Supplementary Note: Single-residue replacements in a 64-residue minibinder modeled against an Rrf2 family transcriptional regulator

The target is an Rrf2 family transcriptional regulator from Buttiauxella, of which the sequence shown may be a single domain.

Target sequence: MKISSKHDAATAILLALTDKPQTLTAISRVTCLSISYLEQLASDLRKAKLIVPHRGPGGGYTLSRPLSEITVADIFSAMDTGSQRKSSGLFAEIRRRVALVVLSDFSAGDKCNAEAQPCTK

Starting binder sequence: SSLARKRRLLKILKRSIRILRIARRQVDPDDDEYEEAKHLMRILRRFERILRRIIREEEDDDND

Both the structures and the effects on binding described here were computed from models, and none has been tested by experiment.

The first candidate carried the replacement L51V in helix 2 of the binder, and it is predicted to diminish binding relative to the starting design, which was the current lead. L51 packed against F106 of the target. The model could not place V51 reliably, so its contacts are unknown. Valine is smaller than leucine and may have covered less of the F106 ring. The starting design stayed the lead.

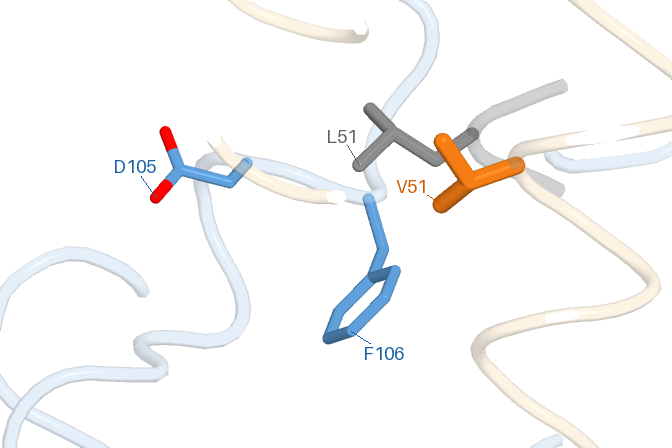
Close-up of L51V near target residues D105 and F106, with the old side chain in gray, the new one in orange and the target's residues in blue. Throughout, dashed lines are the polar contacts of just the one model drawn; the text follows the consensus of the predictions, so the two can differ.

In the second candidate, the replacement was L20F in helix 1 of the binder. Binding is predicted to diminish. L20 sat against F91 and I94 of the target, two hydrophobic residues, and no dependable position was found for F20. Phenylalanine is also hydrophobic, so polarity is not the likely problem; its larger, flat ring may simply have suited the space less well. The lead was unchanged.

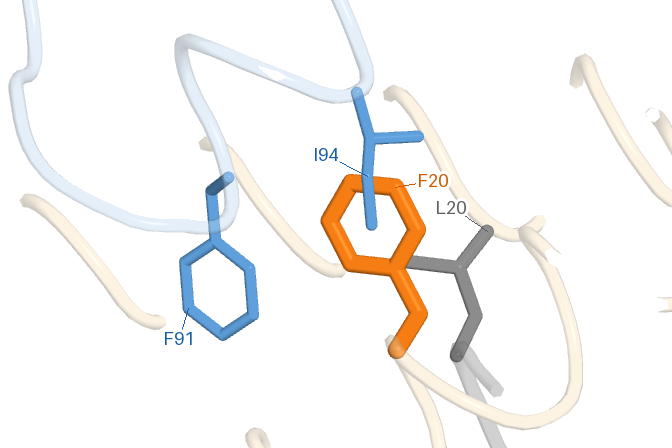
Close-up of L20F beside target residues F91 and I94.

The third candidate tested the same binder position with L20Q, and this too is predicted to diminish binding. The leucine's contacts with F91 and I94 of the target were again the ones at stake, and the placement of Q20 was too uncertain to interpret. Glutamine is polar, and a plausible reason for the loss is that it gains little from two hydrophobic neighbors. L20 was kept in the lead.

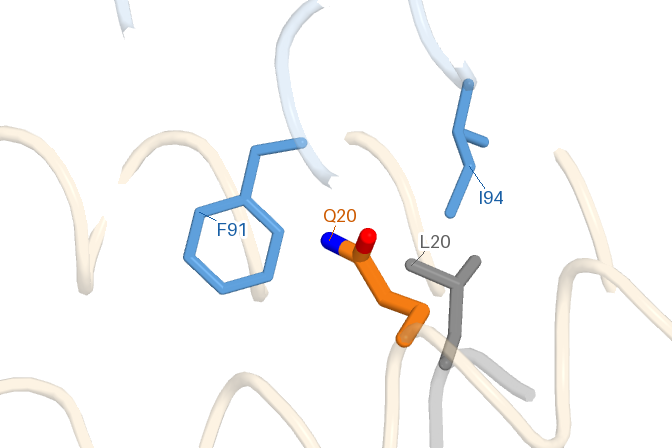
Close-up of L20Q beside target residues F91 and I94.

The fourth candidate introduced D61E near the end of helix 2 of the binder, a replacement predicted to leave binding essentially unchanged. D61 had no lasting contact with the target, and neither did E61. Both residues are acidic and differ by only a little length, which fits the flat result. The lead kept D61.

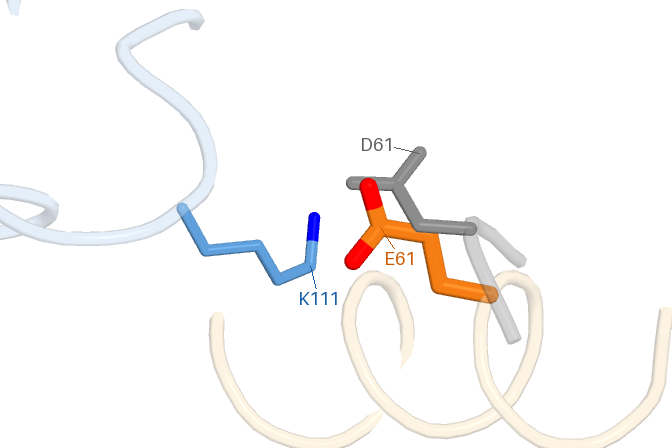
Close-up of D61E, with K111 as the target residue drawn.

For the fifth candidate the replacement was E57Y, also in the later part of helix 2 of the binder, and it is predicted to diminish binding. E57 made no stable contact with the target, and the model was unsure where Y57 would lie. Nothing in the contacts explains the loss. The change swapped an acidic residue for a large aromatic one, but which of those differences mattered cannot be told. The lead stayed as it was.

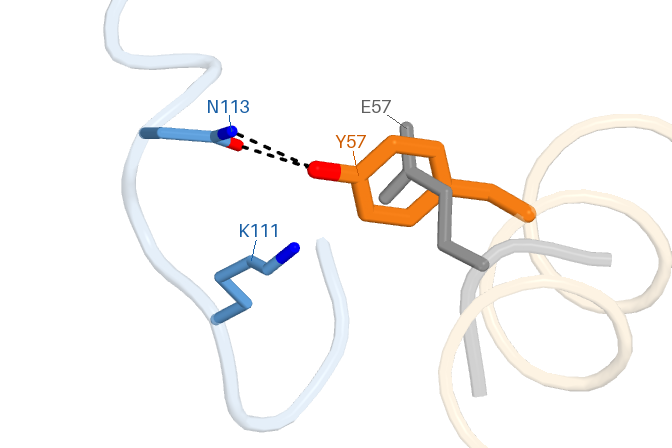
Close-up of E57Y near target residues K111 and N113.

The sixth candidate bore R42A in helix 2 of the binder, and it is predicted to boost binding. R42 had lain against D8 of the target, whereas A42 scarcely reached it. Elsewhere the picture was mixed: binder residues E36 and L40 gained contact with F91 of the target, while A23 and V27 lost theirs, and H39 lost a hydrogen bond to the backbone of S5. These shifts do not clearly account for the gain. One possibility is that R42 was dispensable, because R46 of the binder already paired with the acidic D8. The design with A42 became the current lead.

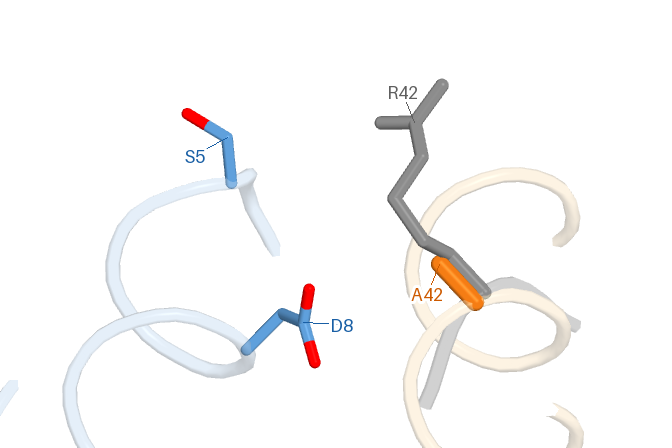
Close-up of R42A near target residues S5 and D8.

The seventh candidate added E33N, in helix 2 of the binder, to this new lead. The replacement is predicted to diminish binding, even though N33 still rested on F91 of the target as E33 had. Around it, A23 and V27 regained F91 and H39 regained its hydrogen bond to the backbone of S5, but E36 lost F91, and L40 lost both F91 and I3. Asparagine is shorter than glutamate and uncharged, and either difference could have contributed. E33 was retained.

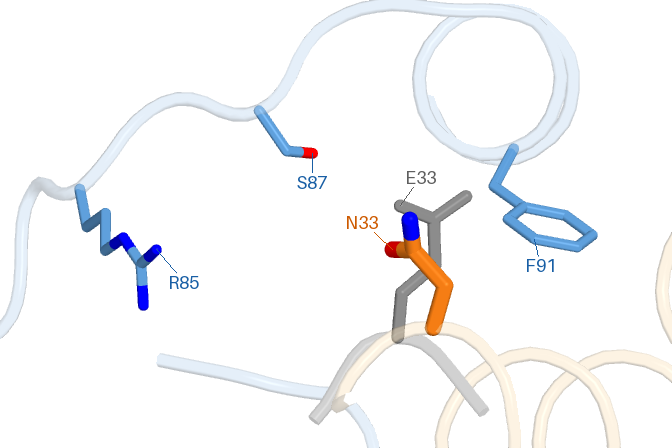
Close-up of E33N near target residues R85, S87 and F91.

With I54V, in helix 2 of the binder, the eighth candidate is predicted to diminish binding greatly. I54 packed against F106 and A108 of the target; V54 did little more than graze S107. Binder residues A23 and V27 regained contact with F91 and H39 its hydrogen bond to S5, while E36 and L40 let go of F91. The smaller valine probably could not fill the space beside F106. The lead kept I54.

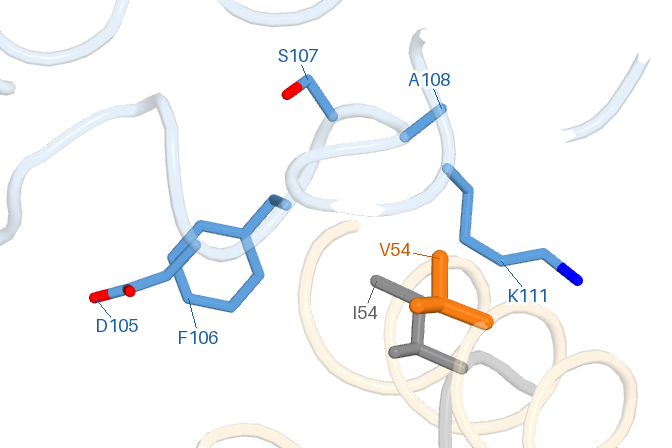
Close-up of I54V near target residues D105, F106, S107, A108 and K111.

The ninth candidate contained F47Y in helix 2 of the binder, and a large drop in binding is predicted. F47 occupied a mostly hydrophobic pocket of the target, touching T11, L15, V72, V101, L103 and F106. Y47 could not be placed with confidence. Tyrosine keeps the aromatic ring but adds a polar hydroxyl group, which is likely to be costly if buried among such neighbors. F47 remained in the lead.

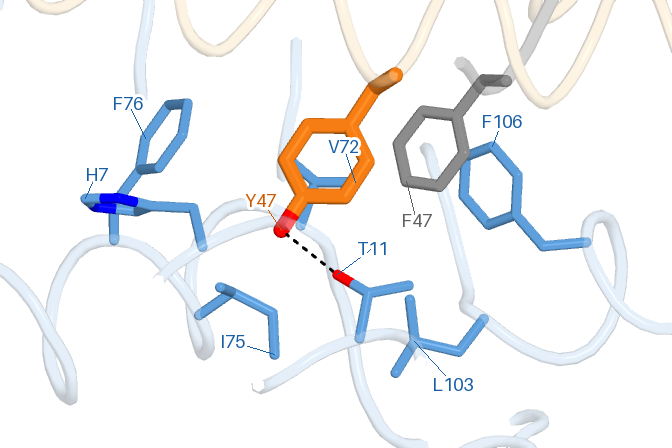
Close-up of F47Y near target residues H7, T11, V72, I75, F76, L103 and F106.

The tenth candidate returned to position 33 of the binder with E33D, and again binding is predicted to diminish. This happened although D33 kept its contact with F91 of the target and formed a salt bridge with R85 that E33 had not made. Loss of charge therefore cannot explain both replacements at this position. What aspartate and asparagine share is a side chain shorter than glutamate's, so length is the more consistent suspicion. The lead was not altered.

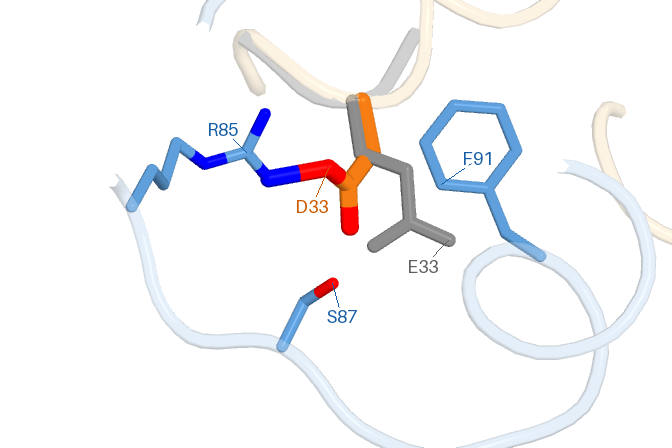
Close-up of E33D near target residues R85, S87 and F91.

The eleventh candidate had the replacement S16W in helix 1 of the binder, and it is predicted to boost binding by a large margin. S16 made only slight contact with I94 of the target. W16 packed against I94, R97, V98 and V101, and binder residue H39 also recovered its hydrogen bond to the backbone of S5. Tryptophan's large aromatic surface probably covered hydrophobic area that the small, polar serine had left open. The design carrying both A42 and W16 became the current lead.

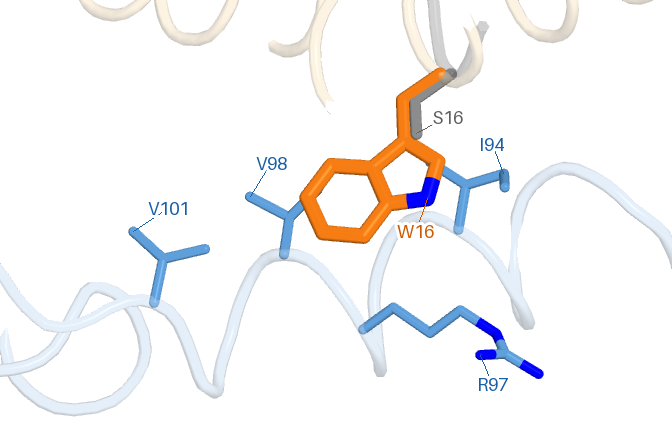
Close-up of S16W near target residues I94, R97, V98 and V101.

In the twelfth candidate, I54M was the replacement, and predicted binding held about level. I54 lay against F106 and A108 of the target; M54 kept F106 but gave up A108. Methionine is hydrophobic and long enough to keep covering F106, which may be why little changed. The lead kept I54.

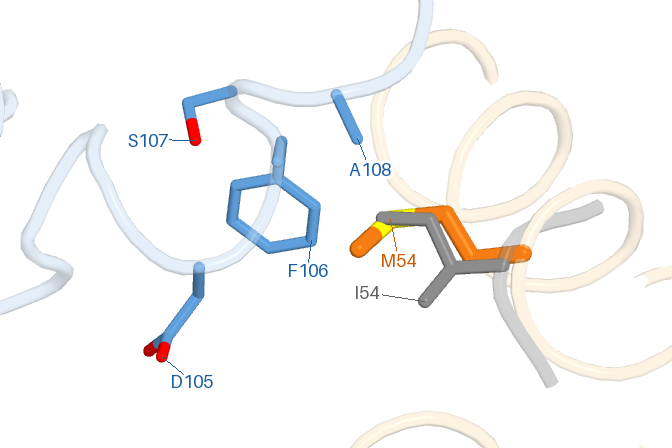
Close-up of I54M near target residues D105, F106, S107 and A108.

The thirteenth candidate replaced a polar residue in helix 2 of the binder through H39N, with no real change in binding predicted. H39 packed on I3, S4 and S5 of the target and hydrogen-bonded to the backbone of S5. N39 kept I3 and S4, lost S5, and bonded to the backbone of I3 instead. Both side chains are polar and can form hydrogen bonds, so one such bond may have stood in for the other. H39 stayed in the lead.

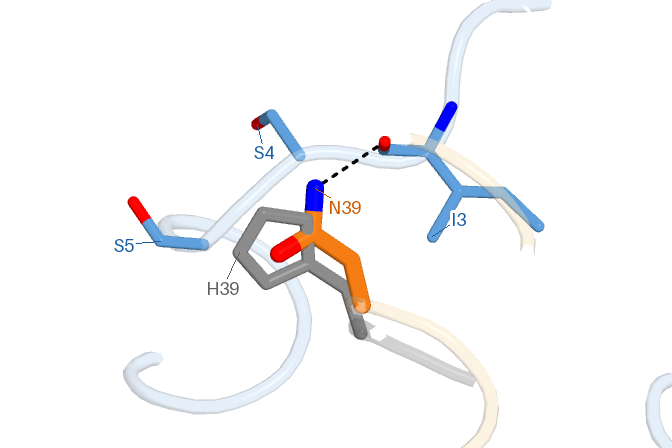
Close-up of H39N near target residues I3, S4 and S5.

The fourteenth candidate carried I19L in helix 1 of the binder, and its binding is predicted to be much the same as the lead's. I19 touched L90 and I94 of the target, while L19 held only I94. Binder residue A23 picked up L90, and I54 lost A108. Isoleucine and leucine are hydrophobic and equal in size, which fits the small effect. The lead did not change.

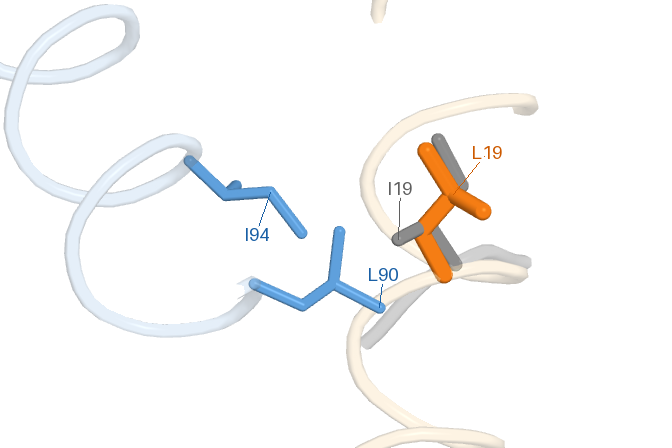
Close-up of I19L near target residues L90 and I94.

K14Q, in helix 1 of the binder, was the replacement in the fifteenth candidate, and it is predicted to have no appreciable effect on binding. Neither K14 nor Q14 made a lasting contact with the target. The replacement removed a positive charge, but at a position this far from the target that seems to have mattered little. K14 was left in place.

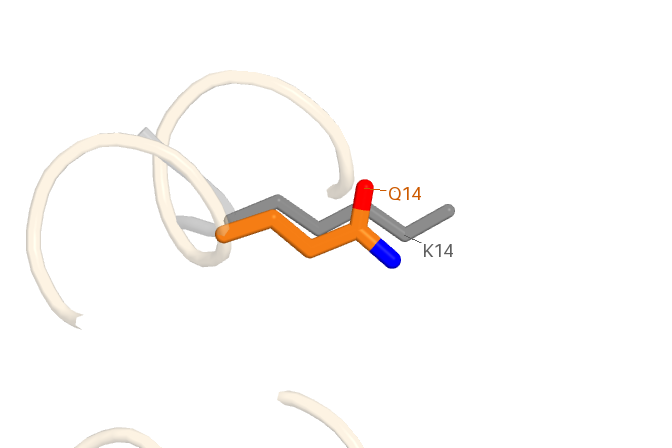
Close-up of K14Q, where no target residue is close enough to be drawn.

The sixteenth candidate placed I54L in helix 2 of the binder, and binding is predicted to stay about where it was. L54 made the same contacts as I54, with F106 and A108 of the target. Across the replacements at this position, leucine and methionine held F106 and were tolerated, while valine lost it and fared far worse. Enough hydrophobic bulk to reach F106 is therefore the likely requirement. The lead retained I54.

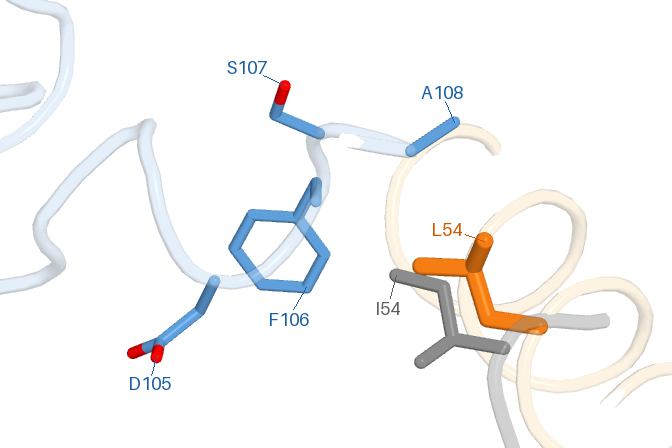
Close-up of I54L near target residues D105, F106, S107 and A108.

The seventeenth candidate contained L40V in helix 2 of the binder, a replacement predicted to diminish binding. L40 packed on I3, F91, R95 and V98 of the target. V40 kept F91 and V98 and added F76, but lost I3 and R95. Nearby, H39 reached H7 and A42 reached D8, while D32 lost its salt bridge with K2 and E36 lost its contact with K2. The smaller valine may have left the site less well filled. L40 was kept.

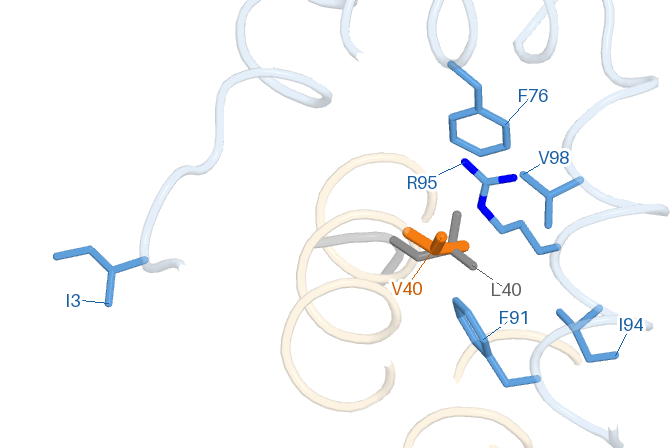
Close-up of L40V near target residues I3, F76, F91, I94, R95 and V98.

The eighteenth candidate tried L40Y at the same binder position, and it is predicted to diminish binding greatly. Y40 packed on F76 and F91 of the target and formed a hydrogen bond with R95, but lost I3 and V98. The binder as a whole shifted in the model. A23 gained L90, H39 gained H7 and I43 gained F76, yet D32 and E36 again lost K2. Tyrosine is larger and more polar than leucine, and was probably a poor fit here. The lead stood.

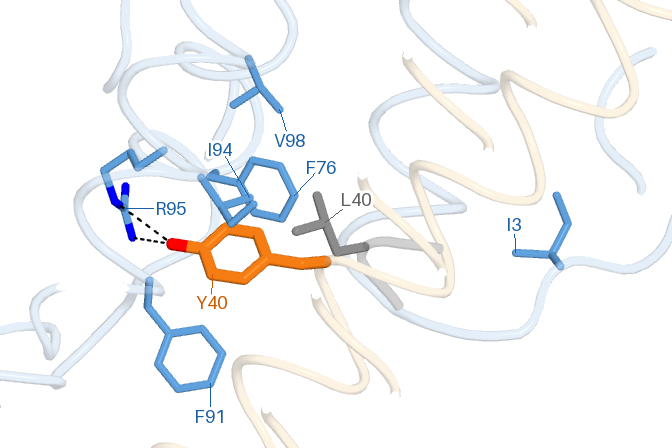
Close-up of L40Y near target residues I3, F76, F91, I94, R95 and V98.

The nineteenth candidate bore L40F, and binding is once more predicted to diminish. F40 kept R95 and V98 of the target and added F76, but gave up I3 and F91. A23 gained L90, and H39 gained contact with H7 and a hydrogen bond to S5, whereas D32 and E36 lost K2 as they had with V40 and Y40. Since phenylalanine lacks tyrosine's hydroxyl group, polarity alone cannot explain the losses at this position; a side chain of the wrong size is the simpler inference. L40 remained.

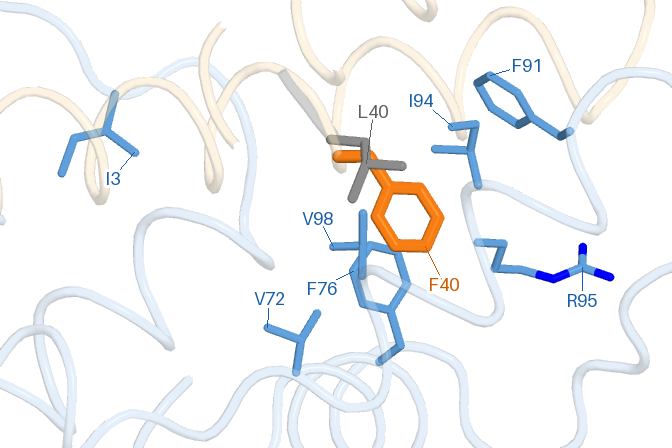
Close-up of L40F near target residues I3, V72, F76, F91, I94, R95 and V98.

The best design overall was therefore the lead set by the eleventh candidate, which differs from the starting design by R42A and S16W. Its binding is predicted to be far stronger than that of the starting design.

Final binder sequence: SSLARKRRLLKILKRWIRILRIARRQVDPDDDEYEEAKHLMAILRRFERILRRIIREEEDDDND

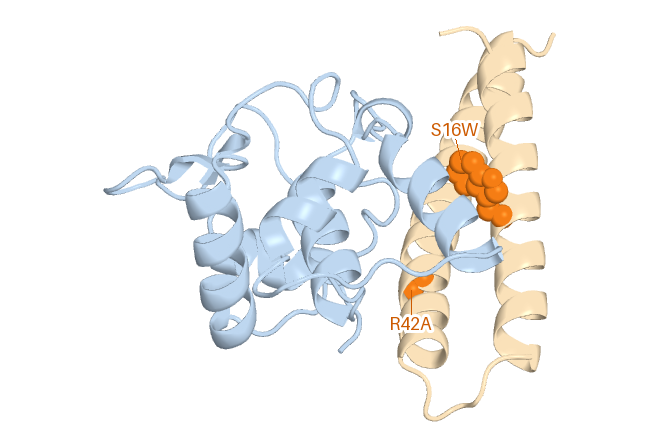
The whole final complex, with the target in pale blue, the binder in pale orange and the side chains that differ from the start shown as orange spheres.

Taken together, the predictions favor a binder that covers the target's hydrophobic surface closely and places charges only where they have partners. F47 appears central: it fills the pocket formed by T11, L15, V72, V101, L103 and F106, and the model favors a purely hydrophobic aromatic ring there over tyrosine. Around F106, binder residues L9, L13, I50, L51 and I54 add further hydrophobic contact. Position 54 accepts isoleucine, leucine or methionine but not valine, and valine was also unfavorable at position 51.

Along F91, I94 and V98 of the target, the predictions favor leucine at binder positions 20 and 40. Phenylalanine was unfavorable at both, as were glutamine at 20 and valine or tyrosine at 40. Position 19 takes isoleucine or leucine. Position 16 wants a large aromatic side chain to cover I94, R97, V98 and V101, although tryptophan was the only replacement tried.

At the polar edge, R5 pairs with D105 of the target, D32 with K2 and R46 with D8; none of these three was itself replaced, so their worth is inferred from contacts alone. Position 39 suits a polar side chain that can hydrogen-bond to the backbone of I3 or S5. Position 33 favors glutamate over its shorter relatives, for reasons the contacts leave unclear. Alanine is preferred to arginine at position 42, again without a firm explanation. Positions 14 and 61 tolerated mild changes, but tyrosine at 57 was unfavorable, so lack of contact with the target does not make a position free to vary. The main things to avoid are trimming hydrophobic side chains that touch F106, putting polar groups into hydrophobic pockets, and assuming that a new salt bridge or hydrogen bond will repay a poorer fit.